Substitutions in a nanobody modelled against LptE

An aspartate on a strand of the LPS-assembly lipoprotein LptE lay at the centre of the site studied here, with a helix and short loop segments nearby. The binder was a 118-residue nanobody whose CDR1 and CDR2 initially met that aspartate. All structures and binding changes came from computational prediction, not laboratory measurement.

Target sequence: MSWSSRARLCALVVLTATLAACGFHLRGQATYVFSSVYVNVAGAPVFESELKRSLEGAGSAKLAPTAAAADVILNIPPIVDEKDVLSLSAGGSVREFSLLMRVGFRLHDKDGLDWLPPGEVVVRRSYTFNETEVLARDAEEQRLLREMQSDAIAQLIRRLQAAKRP

Starting nanobody: EVQLVESGGGLVQPGGSLRLSCAASGFSSSGAYMSWVRQAPGKGLEWIGRISMLNYIQYNPSLKSLVTISRDNSKNTLYLQMNSLRAEDTATYYCARGDYGKYALDYWGQGTTVTVSS

Co-folded model of the target and the binder:
Amino acid sequence: MSWSSRARLCALVVLTATLAACGFHLRGQATYVFSSVYVNVAGAPVFESELKRSLEGAGSAKLAPTAAAADVILNIPPIVDEKDVLSLSAGGSVREFSLLMRVGFRLHDKDGLDWLPPGEVVVRRSYTFNETEVLARDAEEQRLLREMQSDAIAQLIRRLQAAKRP
Amino acid sequence: EVQLVESGGGLVQPGGSLRLSCAASGFSSSGAYMSWVRQAPGKGLEWIGRISMLNYIQYNPSLKSLVTISRDNSKNTLYLQMNSLRAEDTATYYCARGDYGKYALDYWGQGTTVTVSS
Repeated sequence: MSWSSRARLCALVVLTATLAACGFHLRGQATYVFSSVYVNVAGAPVFESELKRSLEGAGSAKLAPTAAAADVILNIPPIVDEKDVLSLSAGGSVREFSLLMRVGFRLHDKDGLDWLPPGEVVVRRSYTFNETEVLARDAEEQRLLREMQSDAIAQLIRRLQAAKRP
Repeated sequence: EVQLVESGGGLVQPGGSLRLSCAASGFSSSGAYMSWVRQAPGKGLEWIGRISMLNYIQYNPSLKSLVTISRDNSKNTLYLQMNSLRAEDTATYYCARGDYGKYALDYWGQGTTVTVSS
């Protein structure tokens, strides 16, 4: 092998190694400041399951099986969903409903220190009531409620990504 | 007509378990807030818990470890599971439909009586 061929081979190896290192750094950026989280959701198993899947989907944190094994503990007290009348028809029957979901949360470590200020996610939707389409109305309401749950989880995930070590 | 019929009450020994049922008719339980309430002899009403339209459950904190609320929408039926029963759990148990404001209970069942005695 000539001297110039060995220099070209060495340059290629260094370039390849440099590109791999840059790619590794870009892929290694954490989504959360914590490595593990224990999730405790009061009275809402479907919400809890969807929240856990969303946390794992980010890829930078693992679900802990116990509070003792976790960097942080996510506590969600009983979730409030409400339905209120927005408007009435001229005959006094309901025309519109408002749906409201409030999800309180606290993210803290084993020492009780908050990694995020305690807060609340609020989701609101409305829909028009049509007395002649009762079955379609019930299906629409259930669809909106499930969509509100997914929206609340997405907003909560964004809040958790803003957490900072105390 | 809206009707709520509780069942599953009876005599049970201390430490025992019991499951109460509330059969709803005249409305869909999936579109309503439903509650369990009890009244011990000579005492006032005590709220046990509530289940929401998405099955979000809120319990009276003093009873949270003793009870589980669930709903089977295919049977239009609400359930109350009670465990580790004590004499102080002797009461008439009611299910009730809540209005959308969460404080008013507009339809009530007749109640089912639970007696915890050795």

Residues were numbered sequentially along each chain, not by an antibody scheme. Each mutant was built from and compared with the baseline, the best design up to that point.

Y33S in CDR1 was computed to bind much more tightly. The tyrosine had rested against target Asp81 and hydrogen-bonded to the backbone of Asp81 and Glu82, whereas serine made no lasting contact. However, the binder's Met53 backbone gained a hydrogen bond to Asp81, and its Leu54 reached target Gln149. Removing the ring probably let CDR2 settle more closely. Y33S entered the baseline.

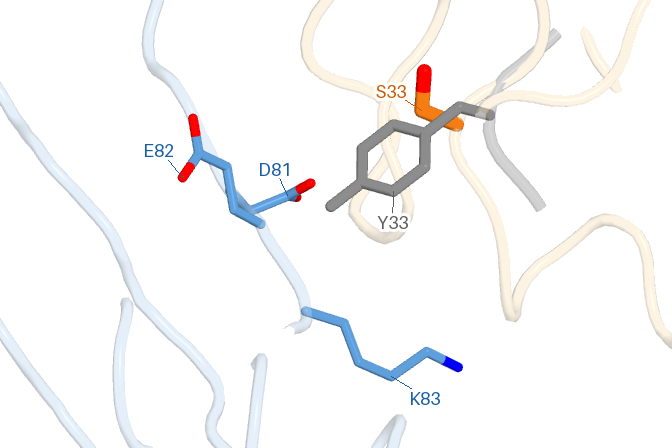
Y33S with target Asp81, Glu82 and Lys83, showing the old side chain in gray, the new in orange and target residues in blue. Here and below, any dashes link polar atoms that lie close in one sampled model; the text follows the consensus of the predictions, so the two can differ.

For R50K in CDR2, the predicted effect on binding was strongly unfavorable. Arginine had only grazed target Asp81, and lysine held no contact. Binder Met53 lost a backbone hydrogen bond to target Gln142, and binder Leu54 left target Arg146 and Gln149. Since the charge was conserved, arginine's shape or hydrogen bonding may have supported the loop.

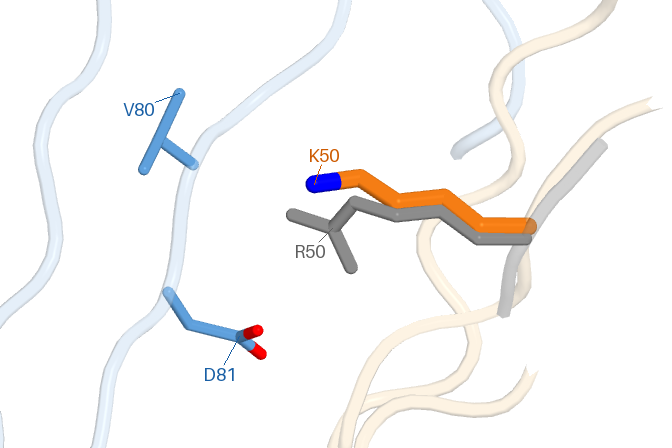
R50K with target Val80 and Asp81.

The CDR3 mutant D99P, set against the baseline, was a weaker predicted binder. Neither residue engaged the target steadily, but backbone hydrogen bonds from binder Gly31 and Met53 to target Lys83 and Gln142 disappeared, as did binder Leu54's contact with Gln149. The cost in this sequence appeared indirect.

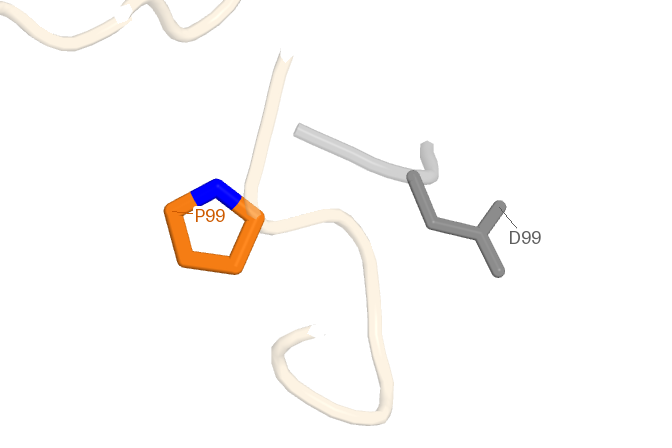
D99P, with the old binder overlaid on the new pose and no target residue near enough to draw.

L54W in CDR2 amounted to a large loss in predicted binding. Leucine had lain against target Leu145, Arg146 and Gln149 while its backbone bonded to Asp81. The mutant could not be placed reliably, so its contacts were unknown, although tryptophan was plausibly too bulky for the space between strand and helix.

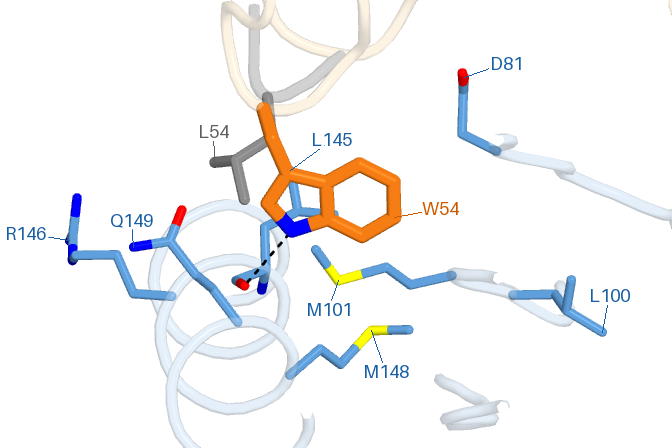
L54W with target residues including Asp81, Leu145, Arg146 and Gln149.

According to the model, G98D in CDR3 increased binding. Neither glycine nor aspartate made a stable target contact, but binder Lys102 gained a salt bridge to target Glu82, while binder Gly31 lost its bond to Lys83. Replacing a flexible glycine may have steadied CDR3. G98D was carried forward with Y33S.

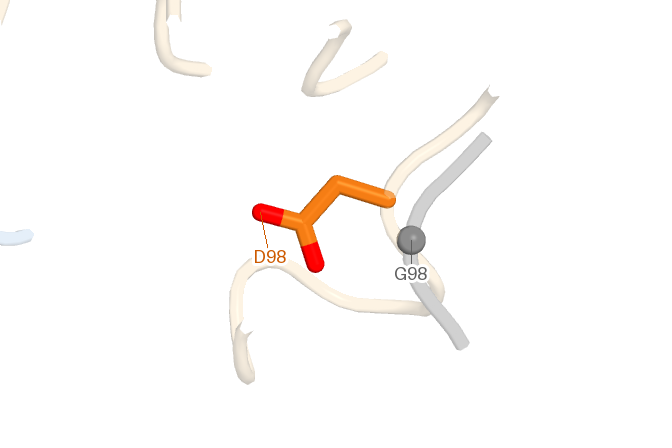
G98D, with no target residue near enough to draw.

Q58Y in CDR2 was computed to bind much more weakly. Glutamine had touched target Pro78, and tyrosine added Ala42, Gly43 and a hydrogen bond to the Ile79 backbone. Yet binder Leu54 shifted from target Arg146 and Gln149 toward Asp81 and Met101, and binder Met53 lost its bond to Gln142. The local gains apparently cost CDR2 part of its hold on the helix.

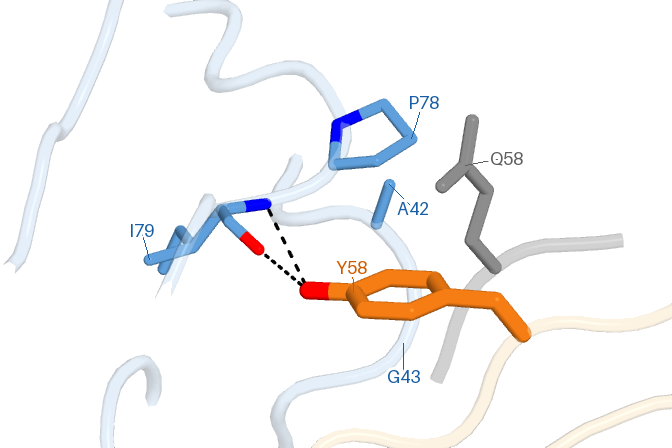
Q58Y with target Ala42, Gly43, Pro78 and Ile79.

For M53P in CDR2, the binding prediction was strongly unfavorable. Methionine had stretched along target Asp81, Glu82 and Lys83, with backbone hydrogen bonds to Asp81 and Gln142. No dependable arrangement emerged for the mutant. Proline lacks an amide hydrogen and restricts the backbone, and either property could have disrupted this bonding.

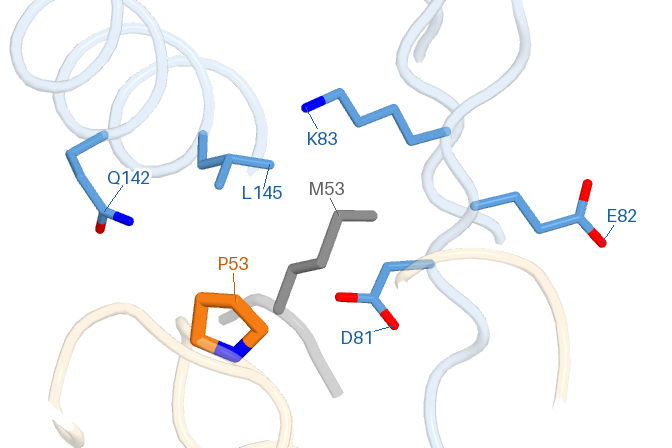
M53P with target Asp81, Glu82, Lys83, Gln142 and Leu145.

The CDR3 mutant Y100D was a weaker modelled binder than the baseline. Aspartate kept the backbone hydrogen bond with target Lys83 but gave up the ring's packing against Lys83 and Phe97. Binder Lys102 still touched target Glu82, without the salt bridge. A short, charged side chain seemed a poor partner for the lysine's hydrocarbon stem and the phenyl ring.

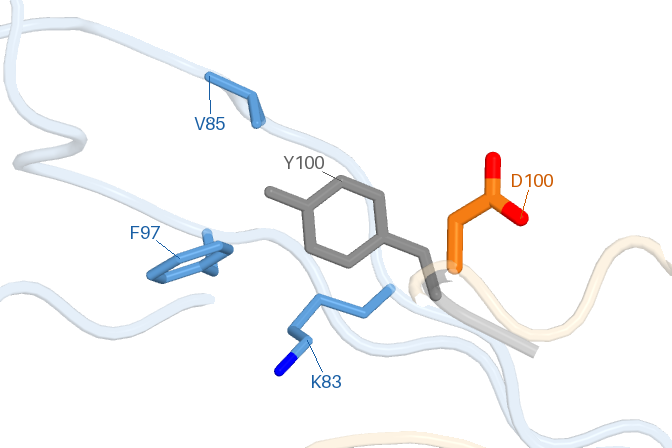
Y100D with target Lys83, Val85 and Phe97.

D99P, tried on the baseline that now carried G98D, represented a predicted gain for binding. Proline brushed target Lys83, where aspartate had made no stable contact. Binder Gly31 regained its backbone bond to Lys83, and binder Lys102 exchanged its Glu82 salt bridge for packing. Only G98D distinguished this mutant from the earlier D99P, so the two neighbors probably shaped the loop together. D99P joined the baseline.

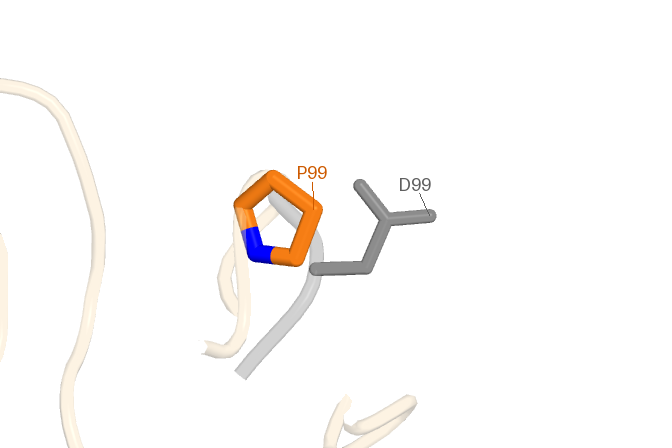
D99P, with no target residue close enough to appear.

In the model, R50Y decreased binding. Arginine's faint contact with target Asp81 gave way to a faint one with Ile79. These contacts did not explain the decline.

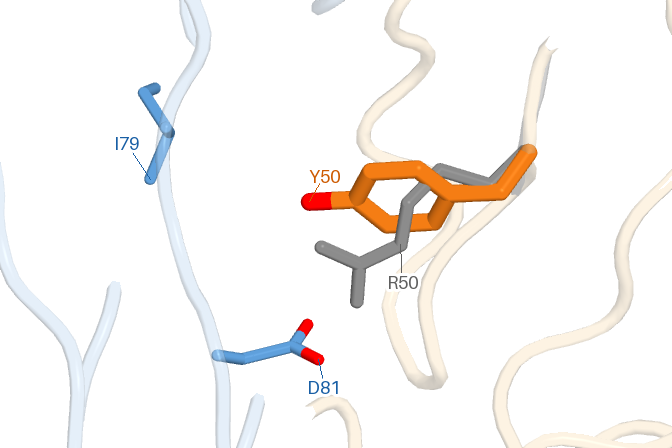
R50Y with target Ile79 and Asp81.

L54R gave much weaker computed binding. Arginine formed a salt bridge with target Asp81, reached Met101 and hydrogen-bonded to the Leu145 backbone, but abandoned leucine's contacts with Arg146 and Gln149. Binder Met53 also lost its backbone bonds to Asp81 and Gln142. The new charge pair apparently could not compensate for a poorly seated loop.

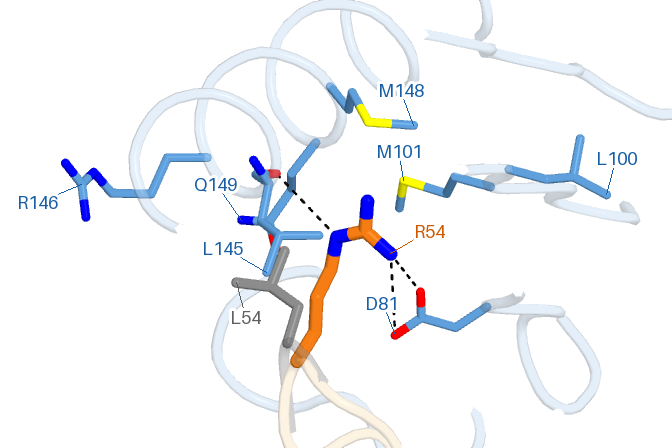
L54R with target residues including Asp81, Met101, Leu145 and Arg146.

For Y56R in CDR2, the predicted binding change was strongly unfavorable. Tyrosine had occupied a hydrophobic patch of target Ala44, Phe47, Ile79 and Met101 and hydrogen-bonded to Gln149. Arginine kept that bond and added a salt bridge to Asp81, but lost Phe47 and Met101. The backbones of binder Met53 and Leu54 released Asp81, suggesting that arginine competed for it.

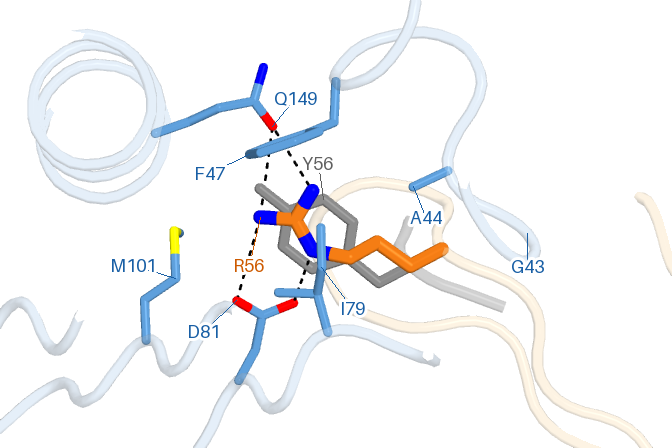
Y56R with target residues including Phe47, Asp81, Met101 and Gln149.

The Y56T mutant was expected to be a far weaker binder than the baseline. Of the tyrosine's target partners, threonine retained only Ile79, and binder Leu54 slipped from target Arg146 and Gln149 toward Asp81 and Met101. Threonine was probably too short to fill the patch.

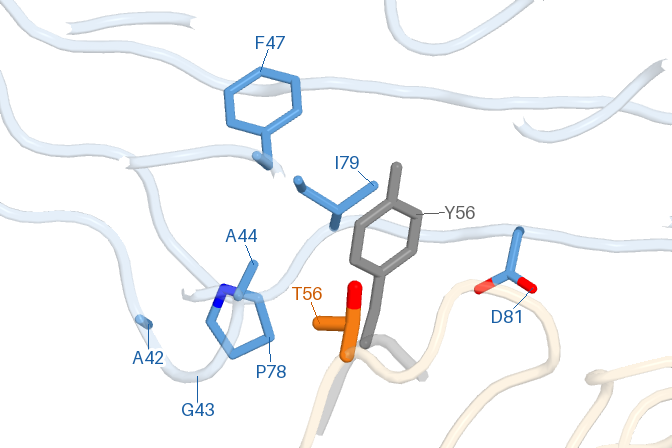
Y56T with target residues including Ala44, Phe47 and Ile79.

Y56F made essentially no difference to predicted binding. Phenylalanine covered the same hydrophobic patch and touched target Asp81, while losing the hydrogen bond to Gln149. The ring therefore seemed to matter more than the hydroxyl. The baseline kept tyrosine.

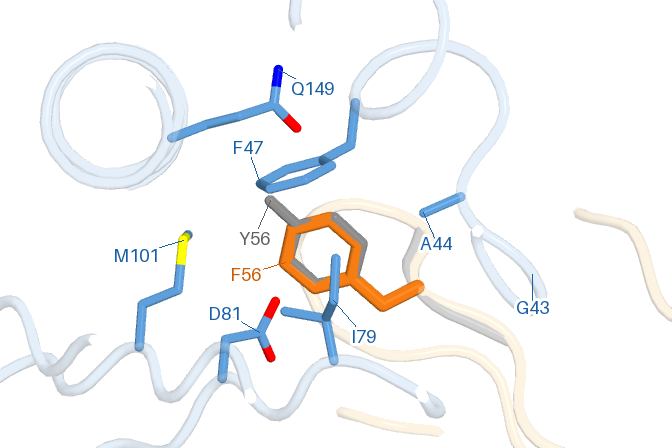
Y56F with target residues including Ala44, Phe47, Ile79, Met101 and Gln149.

According to the model, G101I in CDR3 sharply decreased binding. Glycine had skimmed target Asp81 and Glu82, and isoleucine pressed against Glu82. Binder Tyr100 lost its backbone bond with target Lys83, while binder Lys102 and Leu54 lost their packing against Glu82 and Gln149, respectively. The added bulk may have pushed CDR3 off the strand.

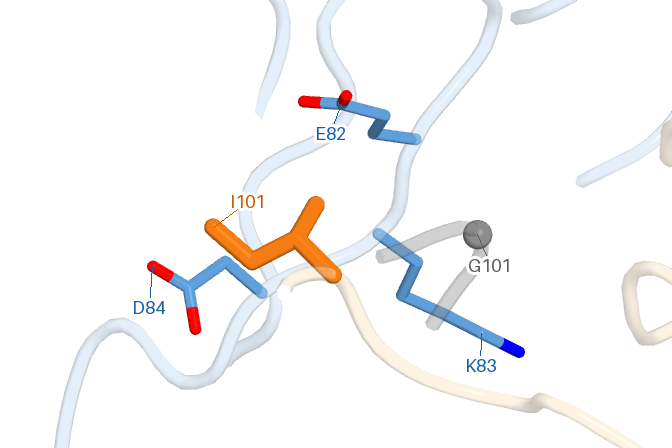
G101I with target Glu82, Lys83 and Asp84, the old binder overlaid on the new pose.

Y56M was computed to bind much more weakly. Methionine kept target Ala44, Phe47 and Ile79 but lost Met101 and Gln149. Binder Leu54 shifted as it had with Y56T, and binder Met53 lost its bond to target Gln142. A flexible hydrophobic chain apparently could not replace a flat ring.

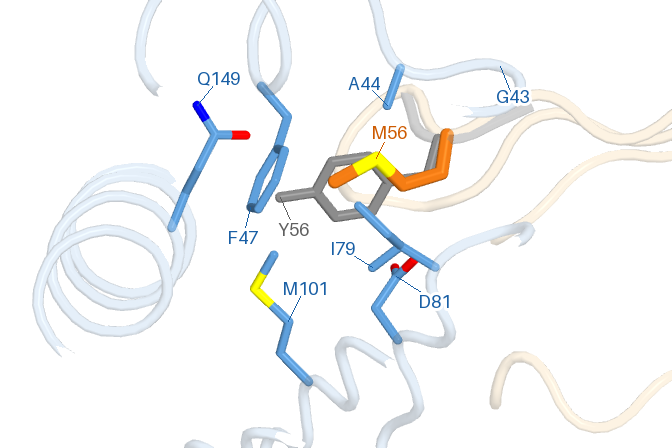
Y56M with target residues including Ala44, Phe47, Ile79 and Met101.

For Y100L, the binding prediction was neutral. Like tyrosine, leucine lay against target Lys83 and shared a backbone hydrogen bond with it. Together with Y100D, this suggested a need for nonpolar surface, aromatic or otherwise. The baseline was unchanged.

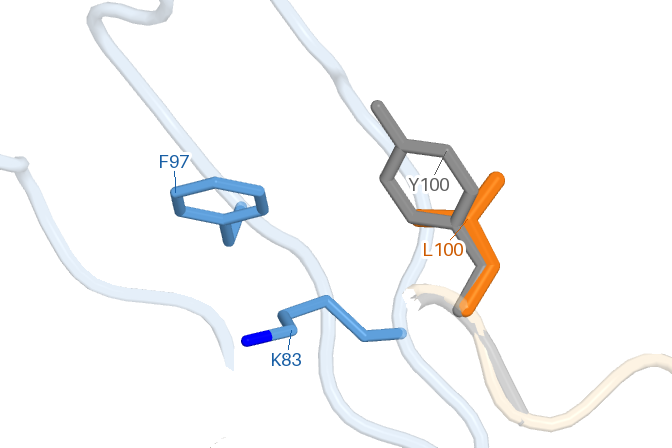
Y100L with target Lys83 and Phe97.

The best design overall carried Y33S, G98D and D99P. Its interface was modelled with confidence, and its predicted binding far exceeded that of the starting nanobody.

Final sequence: EVQLVESGGGLVQPGGSLRLSCAASGFSSSGASMSWVRQAPGKGLEWIGRISMLNYIQYNPSLKSLVTISRDNSKNTLYLQMNSLRAEDTATYYCARDPYGKYALDYWGQGTTVTVSS

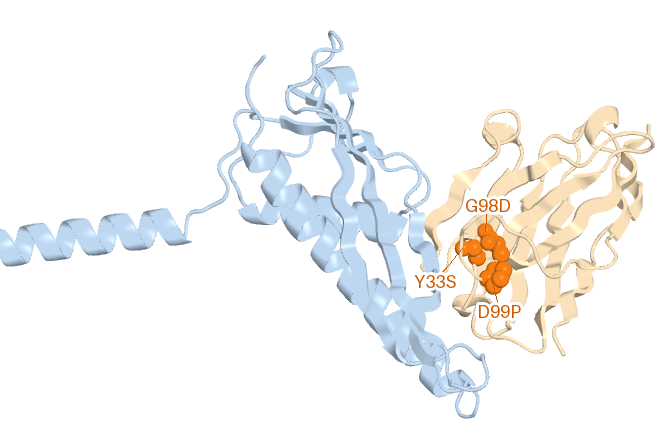
The final complex, with the target in pale blue, the binder in pale orange and the side chains from Y33S, G98D and D99P as orange spheres.

Overall, the predictions favored a binder whose CDR2 held target Asp81 through Ser52 and the backbones of Met53 and Leu54 while also reaching the helix. Leucine suited binder position 54, and an aromatic ring at 56 suited the target's hydrophobic patch. Arg50 and Gln58 were best left in place, and serine was preferred to tyrosine at 33. In CDR3, the predictions favored tyrosine or leucine at 100 against target Lys83, glycine at 101 and aspartate at 98, with proline at 99 helping only alongside that aspartate. They argued against proline at 53, tryptophan at 54, arginine at 54 or 56, aspartate at 100, and new local contacts that came at the expense of existing backbone hydrogen bonds.